# Designing a minibinder for a Myb/SANT-like DNA-binding domain

The target was a Myb/SANT-like DNA-binding domain-containing protein from Gammaproteobacteria.

Target sequence: MEKKELERLEKHIADVIRQSGIKPLRESLNKTIFLLSFGGLKSMQKVFDEAFDEITEARKYRSWQRITDCLNENTPYNLTLLTVKTMYKRSKKKRGNNQTE

Starting binder: SNMAKAKMLRNALKAALSFVLKYQKKLEKEKKKAKDTKEIDRKLADLAKIEQEAKDAISDPKLSVQDLADALLEVKAKIRAAVN

Predicted complex (target, then binder):
């Protein structure tokens, strides 16, 4: 009973997401997730440096907590909110002052 | 329009909340008859968290349409995990 009802709910949600045209956060962080998952010997800071533009774009519409949760759900890491924000700040500083637009 | 998208996403969250409330009620009935309630209690605890998350997303006017879509997908995944 609940299994069939859940399947109907899940289909409805999928249809609503498709109709909205909104790109899910998981898709918006594809490069970051790939580099964290398969980046070999890259440090975490290097991953954030390489994915800086993608993370910047995602942050425009999502909180740091949502970004952190998405990374933890889709990679082997268990990042803290503080770690994510710190790595991003360091990446931003390396780009020299606010290439913001 | 972002207002229309937000309404559509909140309505889907309300549908998910309705499912959660219905399933909680079913589990509470099963709990009254159960000898060992450990699995039911775990599911009820998970569903309580999902219920609050859905309610918070529905009622928060500051969430963007992207935040609402992400919340909806997260609630969907958590419901599936709780049911399994």
């Amino acid at each position: 009973m609940e299994k069939k009802e859940l399947e109907r709910l899940e289909k409805h949600i999928a249809d609503v997401i498709r109709q909205s045209g909104i790109k899910p956060l998981r898709e918006s962080l594809n490069k970051t997730i790939f580099l964290l998952s398969f980046g070999g010997l890259k440090s975490m800071q290097k991953v954030f440096d390489e994915a800086f533009d993608e993370i910047t774009e995602a942050r425009k519409y999502r909180s740091w907590q949502r970004i952190t949760d998405c990374l933890n759900e889709n990679t082997p890491y268990n990042l803290t909110l503080l770690t994510v924000k710190t790595m991003y700040k360091r990446s931003k500083k390396k780009r020299g002052n606010n290439q913001t637009e | 329009s972002n207002m229309a998208k937000a309404k559509m996403l909140r309505n889907a969250l309300k549908a998910a909340l309705s499912f959660v409330l219905k399933y909680q009620k079913k589990l509470e009935k099963e709990k009254k008859k159960a000898k060992d309630t450990k699995e039911i209690d775990r599911k009820l605890a998970d569903l309580a968290k999902i219920e609050q998350e859905a309610k918070d997303a529905i009622s928060d006017p500051k969430l963007s349409v992207q935040d609402l879509a992400d919340a909806l997908l997260e609630v969907k995944a958590k419901i599936r995990a709780a049911v399994n």

All structures and binding effects here were predicted rather than measured, and they could be mistaken.

## Along the binder's first and third helices

The first trial changed Phe19 to Met in the binder's helix 1, and predicted engagement of the target persisted unchanged. Phe19 had rested on target Glu5, Leu6 and Leu9. Methionine kept Glu5 and Leu9, while both it and binder Val83 lost touch with Leu6. A flexible hydrophobic side chain apparently sufficed, but the starting design remained the incumbent.

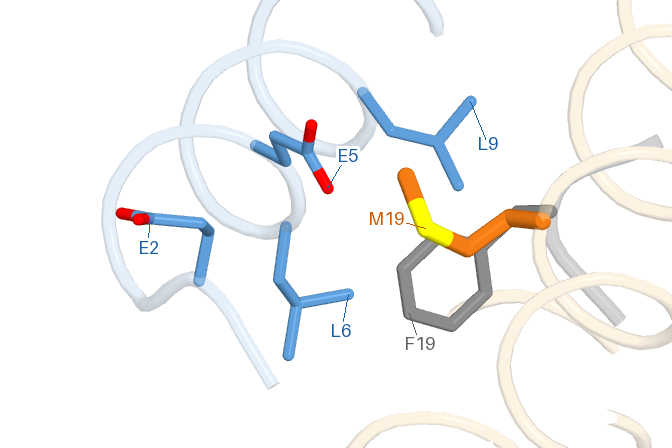
Phe19 to Met near target Glu2, Glu5, Leu6 and Leu9, with the old side chain gray, the new one orange and target residues blue. The close-ups each come from a single predicted structure, whose polar contacts are dashed; the discussion ignores those that don't recur across predictions.

The Glu74 to Gln variant, edited in helix 3, was predicted to keep the incumbent's affinity. Neither side chain made a lasting contact with the target, so removing the negative charge seemed to accomplish little, and the edit was dropped.

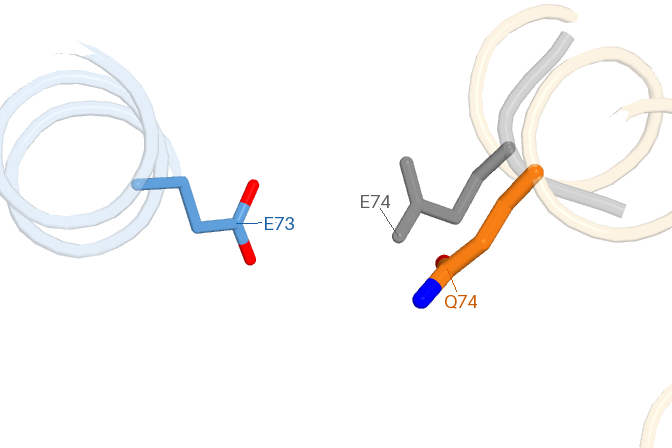
Glu74 to Gln, shown with target Glu73.

Grafting Lys26 to Arg and Lys76 to Met onto the incumbent left its modelled grip unchanged. In helix 1, Arg26 kept the salt bridge to target Glu2, added one to Glu5 and touched Met1. In helix 3, Met76 retained the lysine's packing on target Glu10 and Ile13 and reached Leu9, which binder Ala16 no longer touched. The extra contacts brought no net benefit, and neither edit was kept.

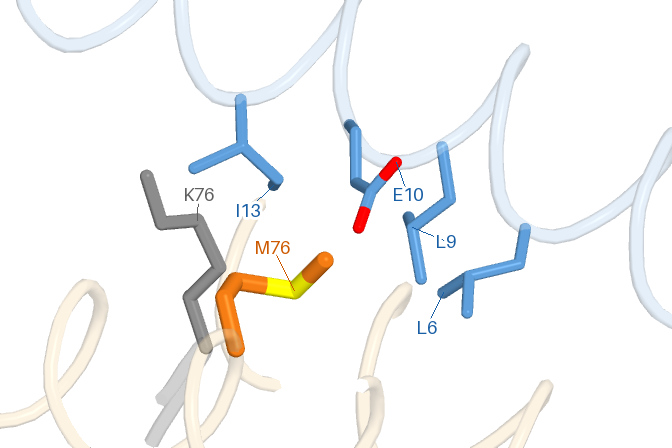
Lys76 to Met beside target Leu6, Leu9, Glu10 and Ile13.

In the variant combining Lys5 to Asn with Lys26 to Arg, both in helix 1, the predicted interaction was preserved. The shorter Asn5 still touched target Ser20 but gave up the lysine's hydrogen bond to that backbone and its packing on Ile22. Arg26 bridged to target Glu5 instead of Glu2 and again touched Met1. The incumbent stayed.

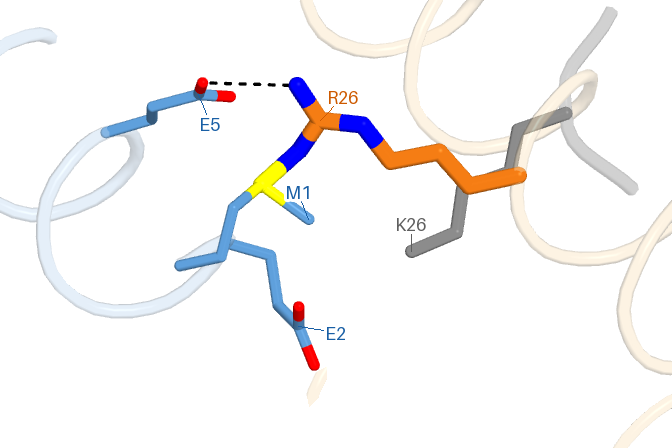
Lys26 to Arg with target Met1, Glu2 and Glu5.

The computed verdict on Met8 to Asp plus Lys22 to Asn, also in helix 1, was unchanged binding. Met8 had lain across target Val16, Gln19 and Ser20, whereas aspartate only grazed Val16. Asn22 lost the salt bridge to target Glu5, but binder Lys26 picked up that partner, perhaps compensating. Both edits were set aside.

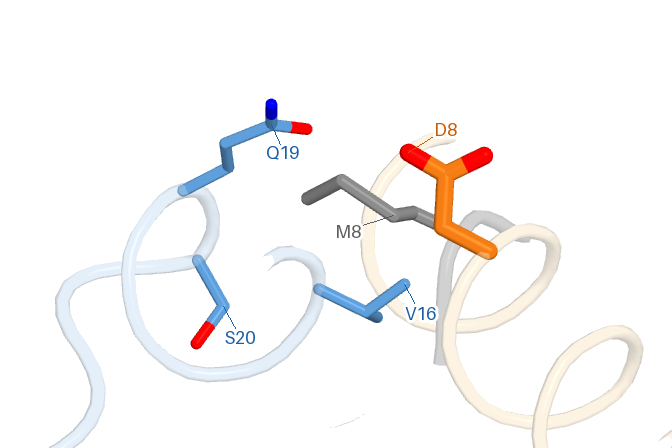
Met8 to Asp near target Val16, Gln19 and Ser20.

With Val65 to Glu in helix 3, predicted engagement held steady. Valine had packed against Ile22 in a target loop, and glutamate hardly reached it. That small hydrophobic contact seemed dispensable, though the incumbent kept its valine.

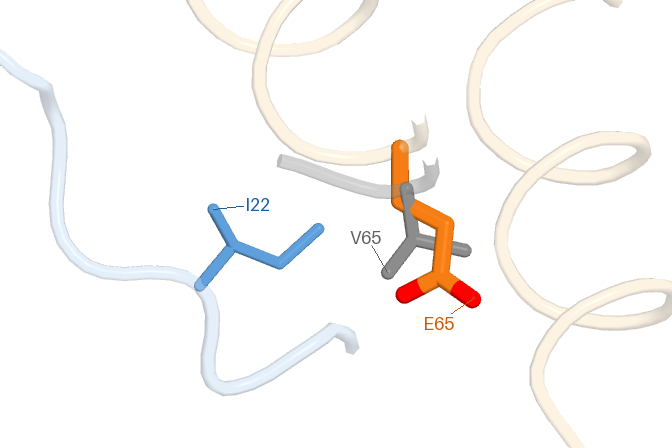
Val65 to Glu next to target Ile22.

## Around target Glu73 and the Ile13 patch

The Glu74 to Arg variant was predicted to gain affinity, and it became the incumbent. Where glutamate had found no steady partner, arginine formed a salt bridge with target Glu73, and binder Asp67 also came against target Arg66. Since neutral glutamine had changed nothing, the gain probably came from adding a long, positive side chain rather than from merely removing an acid.

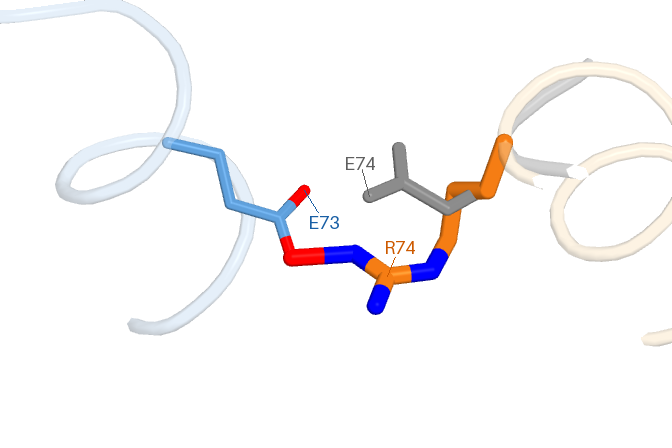
Glu74 to Arg with target Glu73.

Grafting Leu72 to Trp onto the incumbent greatly loosened its modelled grip, and the edit was rejected. From helix 3, leucine had nestled against target Ile13 and Ile17. Tryptophan instead met Leu9, Glu10 and Ile13, and the whole binder shifted. Binder Met8 left target Gln19 and Ser20, while binder Ala12 gained Leu9 and Ile13. The indole was probably too bulky for the leucine's place.

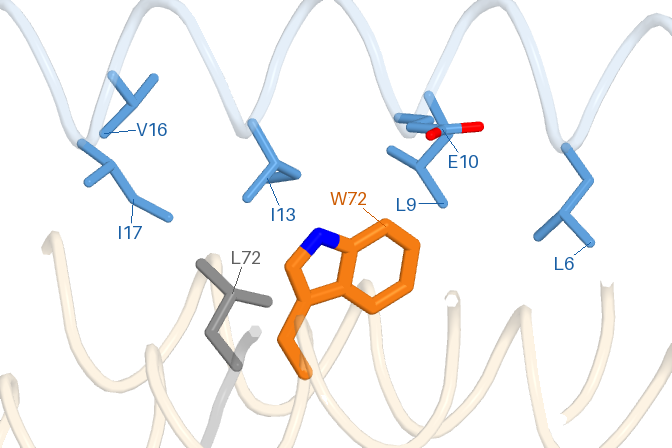
Leu72 to Trp among target Leu6, Leu9, Glu10, Ile13, Val16 and Ile17.

In the Ala12 to Met variant, the predicted interaction was preserved. This helix 1 alanine had touched only target Val16, and methionine added His12 and Ile13. However, binder Met8 lost target Gln19 and binder Ala16 lost target Leu9, so the gains may have been offset. Alanine stayed.

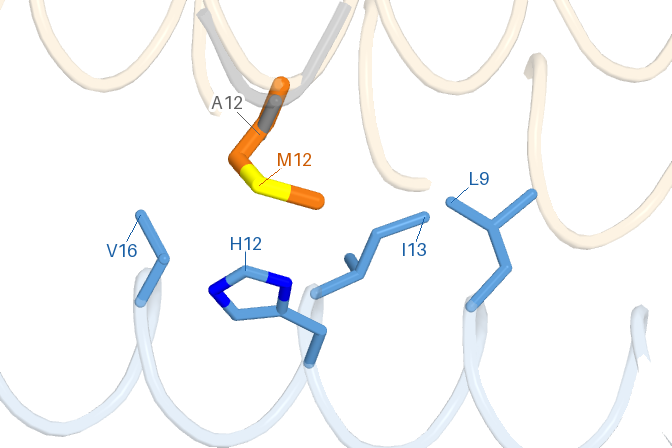
Ala12 to Met against target Leu9, His12, Ile13 and Val16.

The computed verdict on Lys22 to Arg together with Leu73 to Arg was reduced binding, so neither was kept. Arg22 maintained the salt bridge to target Glu5. In helix 3, Arg73 retained leucine's contacts with target Ile17 and Pro24 and added a hydrogen bond to the Ile22 backbone, while binder Asp67 lost target Arg66. Placing a charge against hydrophobic residues was a plausible cost, but the edits were not tested separately.

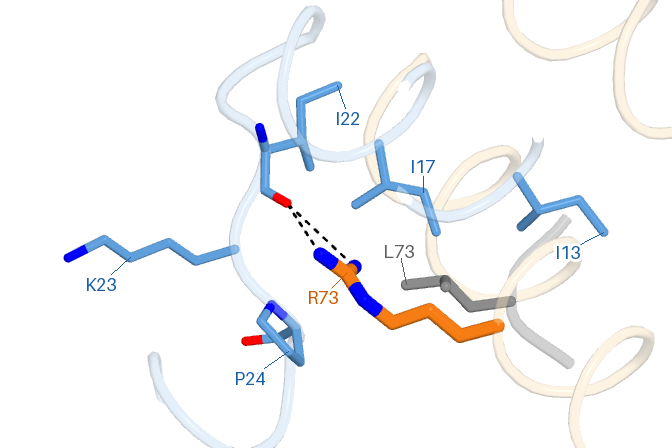
Leu73 to Arg near target Ile13, Ile17, Ile22, Lys23 and Pro24.

Predicted engagement by the variant carrying Ala12 to Leu and Tyr23 to Phe persisted unchanged. Like methionine, Leu12 reached target His12 and Ile13 as well as Val16, while binder Met8 and Ala16 shed contacts. Farther along helix 1, Phe23 packed on target Glu2 as tyrosine had, suggesting that the hydroxyl was unnecessary. Neither edit went forward.

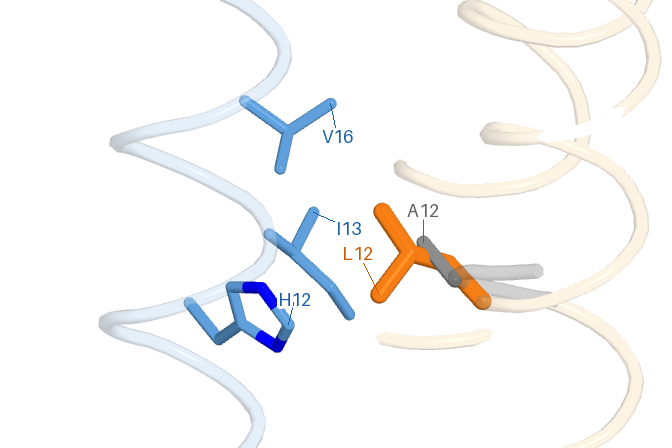
Ala12 to Leu beside target His12, Ile13 and Val16.

The Ala12 to Lys variant was also expected to match the incumbent's affinity, and it was not adopted. Lysine touched the same target residues as methionine and leucine, presumably through its hydrocarbon stem. Binder Met8 and Ala16 again lost contacts, and binder Leu72 lost target Ile17. Larger side chains at position 12 seemed to redistribute packing without improving it.

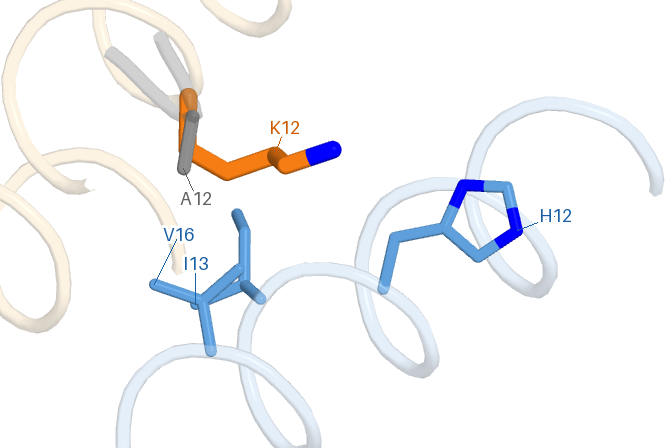
Ala12 to Lys beside target His12, Ile13 and Val16.

## The target's charged flanks, loops and first helix

Grafting Lys26 to Ala and Arg74 to Tyr onto the incumbent loosened its predicted grip, and both were discarded. The salt bridges to target Glu2 and Glu73 disappeared, and neither replacement found a stable contact. Losing Arg74 plausibly undid the earlier gain, although the share due to Lys26 could not be separated.

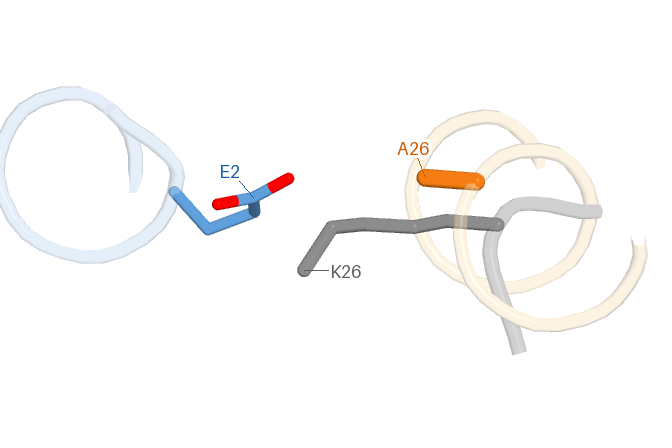
Lys26 to Ala near target Glu2.

In the Gln66 to His variant, the modelled interaction was strengthened, making it the new incumbent. This helix 3 glutamine had packed on target Tyr61 and Arg62. Histidine kept both and added Ile22. Its flat ring may have fitted better between these separate stretches of the target chain.

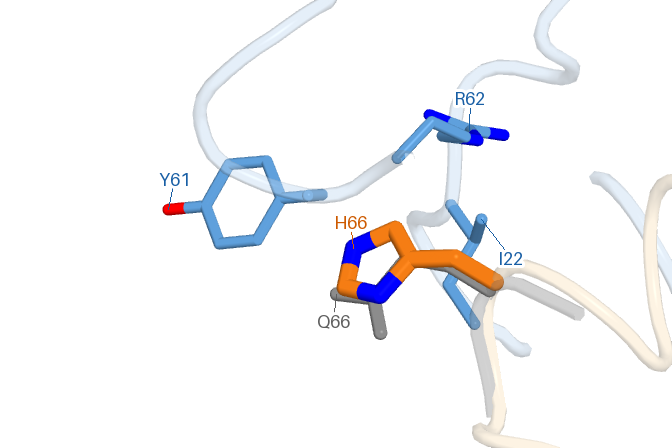
Gln66 to His among target Ile22, Tyr61 and Arg62.

The computed verdict on Leu72 to Phe was reduced binding, so leucine stayed. Phenylalanine kept target Ile13 and Ile17 and added Val16, so the contacts alone did not explain the loss. Taken with the larger penalty for tryptophan, it suggested a site that suited a compact aliphatic side chain better than an aromatic ring.

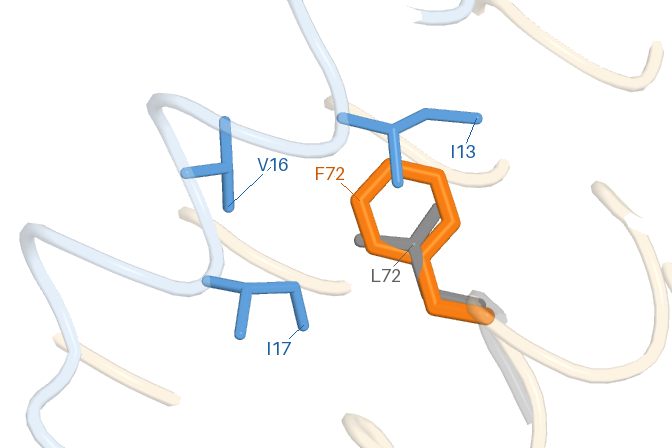
Leu72 to Phe against target Ile13, Val16 and Ile17.

With Ala15 to Val in helix 1, predicted engagement stayed level. Alanine had only brushed target Leu9 and His12, and valine settled against His12. The added packing was apparently too modest to matter, and the edit was left out.

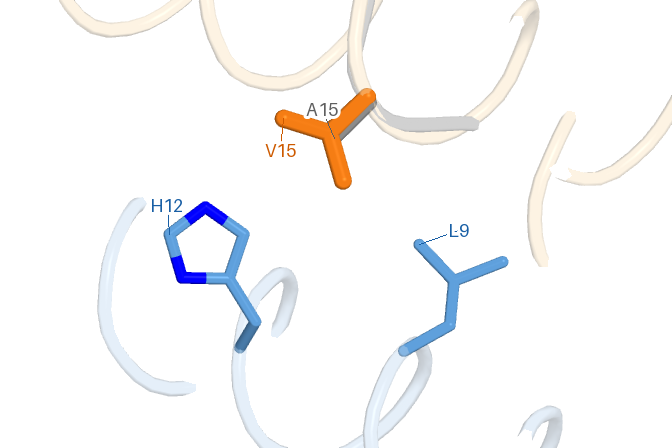
Ala15 to Val near target Leu9 and His12.

The variant pairing Leu63 to Phe with Ile79 to Glu was predicted to gain affinity, and it replaced the incumbent. In the loop before helix 3, Phe63 only skimmed target Arg66, as leucine had. Within helix 3, Glu79 gave up isoleucine's packing on target Leu6, merely grazing Leu6 and Leu9. Elsewhere, binder Lys78 formed a salt bridge with target Glu73 and binder Leu9 met target Ser20, while binder Ala16 lost target Leu9. The edited residues' own contacts did not explain the gain. It may have been indirect, and neither edit could be credited alone.

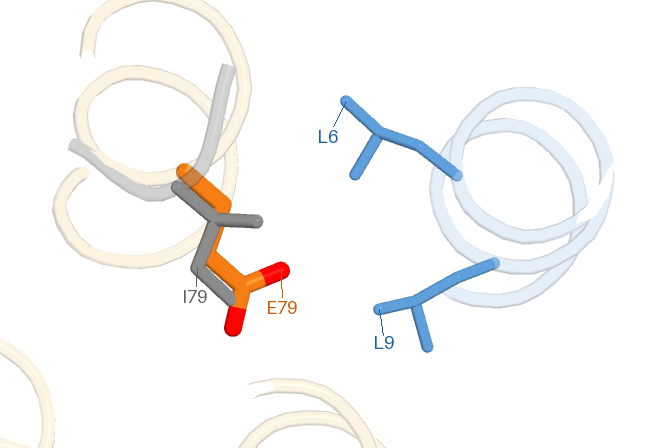
Ile79 to Glu near target Leu6 and Leu9.

Grafting Asp70 to Arg onto the incumbent sharply loosened its predicted grip, and the edit was rejected. This helix 3 aspartate had packed on target Leu25, hydrogen-bonded to its backbone and formed a salt bridge with Arg62. Arginine lost all of that and only brushed target Lys60, while binder Met8 and Val65 also lost packing. The reversal probably removed an anchor and brought positive charge to an already basic surface.

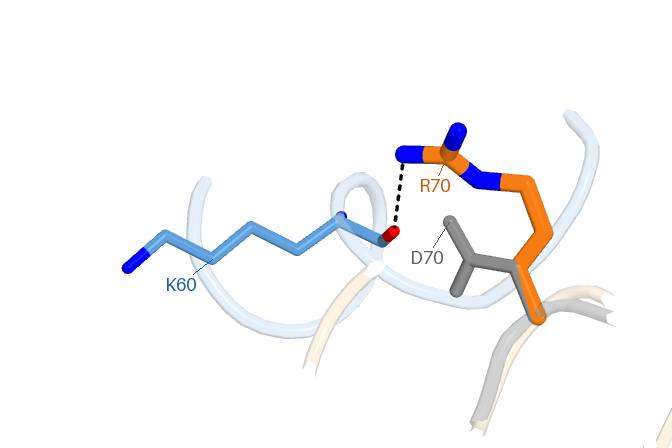
Asp70 to Arg near target Lys60, with the old binder laid onto the new pose.

## The complete interface

The best design carried Leu63 to Phe, Gln66 to His, Glu74 to Arg and Ile79 to Glu. It was predicted to bind far better than the starting design, with a confidently modelled interface.

Final binder: SNMAKAKMLRNALKAALSFVLKYQKKLEKEKKKAKDTKEIDRKLADLAKIEQEAKDAISDPKFSVHDLADALLRVKAKERAAVN

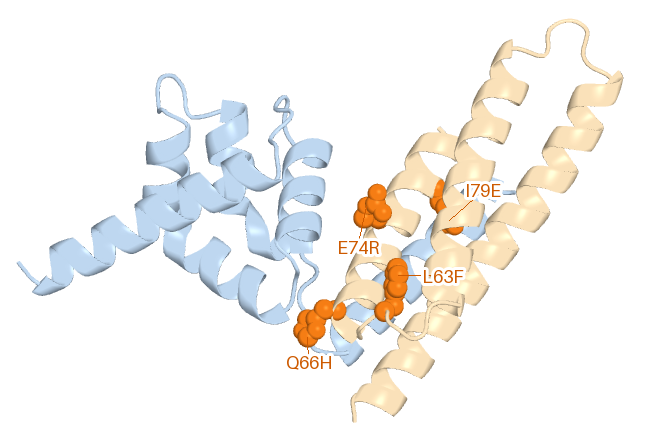
The final complex, with the target pale blue, the binder pale orange and side chains that differ from the start as orange spheres.

Against this target, the predictions favored a binder anchored by helix 3. They preferred leucine to aromatic rings at position 72, against target Ile13 and Ile17, and more tentatively leucine to arginine at 73, against Ile17 and Pro24. They favored a short acid at 70 for the target's Leu25 backbone and Arg62, and histidine at 66 for Ile22, Tyr61 and Arg62. Target Glu73 was best met with positive charge, supplied by binder Arg74 and joined in the final model by Lys78.

Helix 1 covered target Leu6, Leu9 and Val16 with hydrophobic side chains and offered lysines to Glu2 and Glu5, but it tolerated many substitutions without predicted gain. The predictions argued chiefly against bulk at binder position 72, charge reversal at 70, and stripping the positive charges from 26 and 74 together.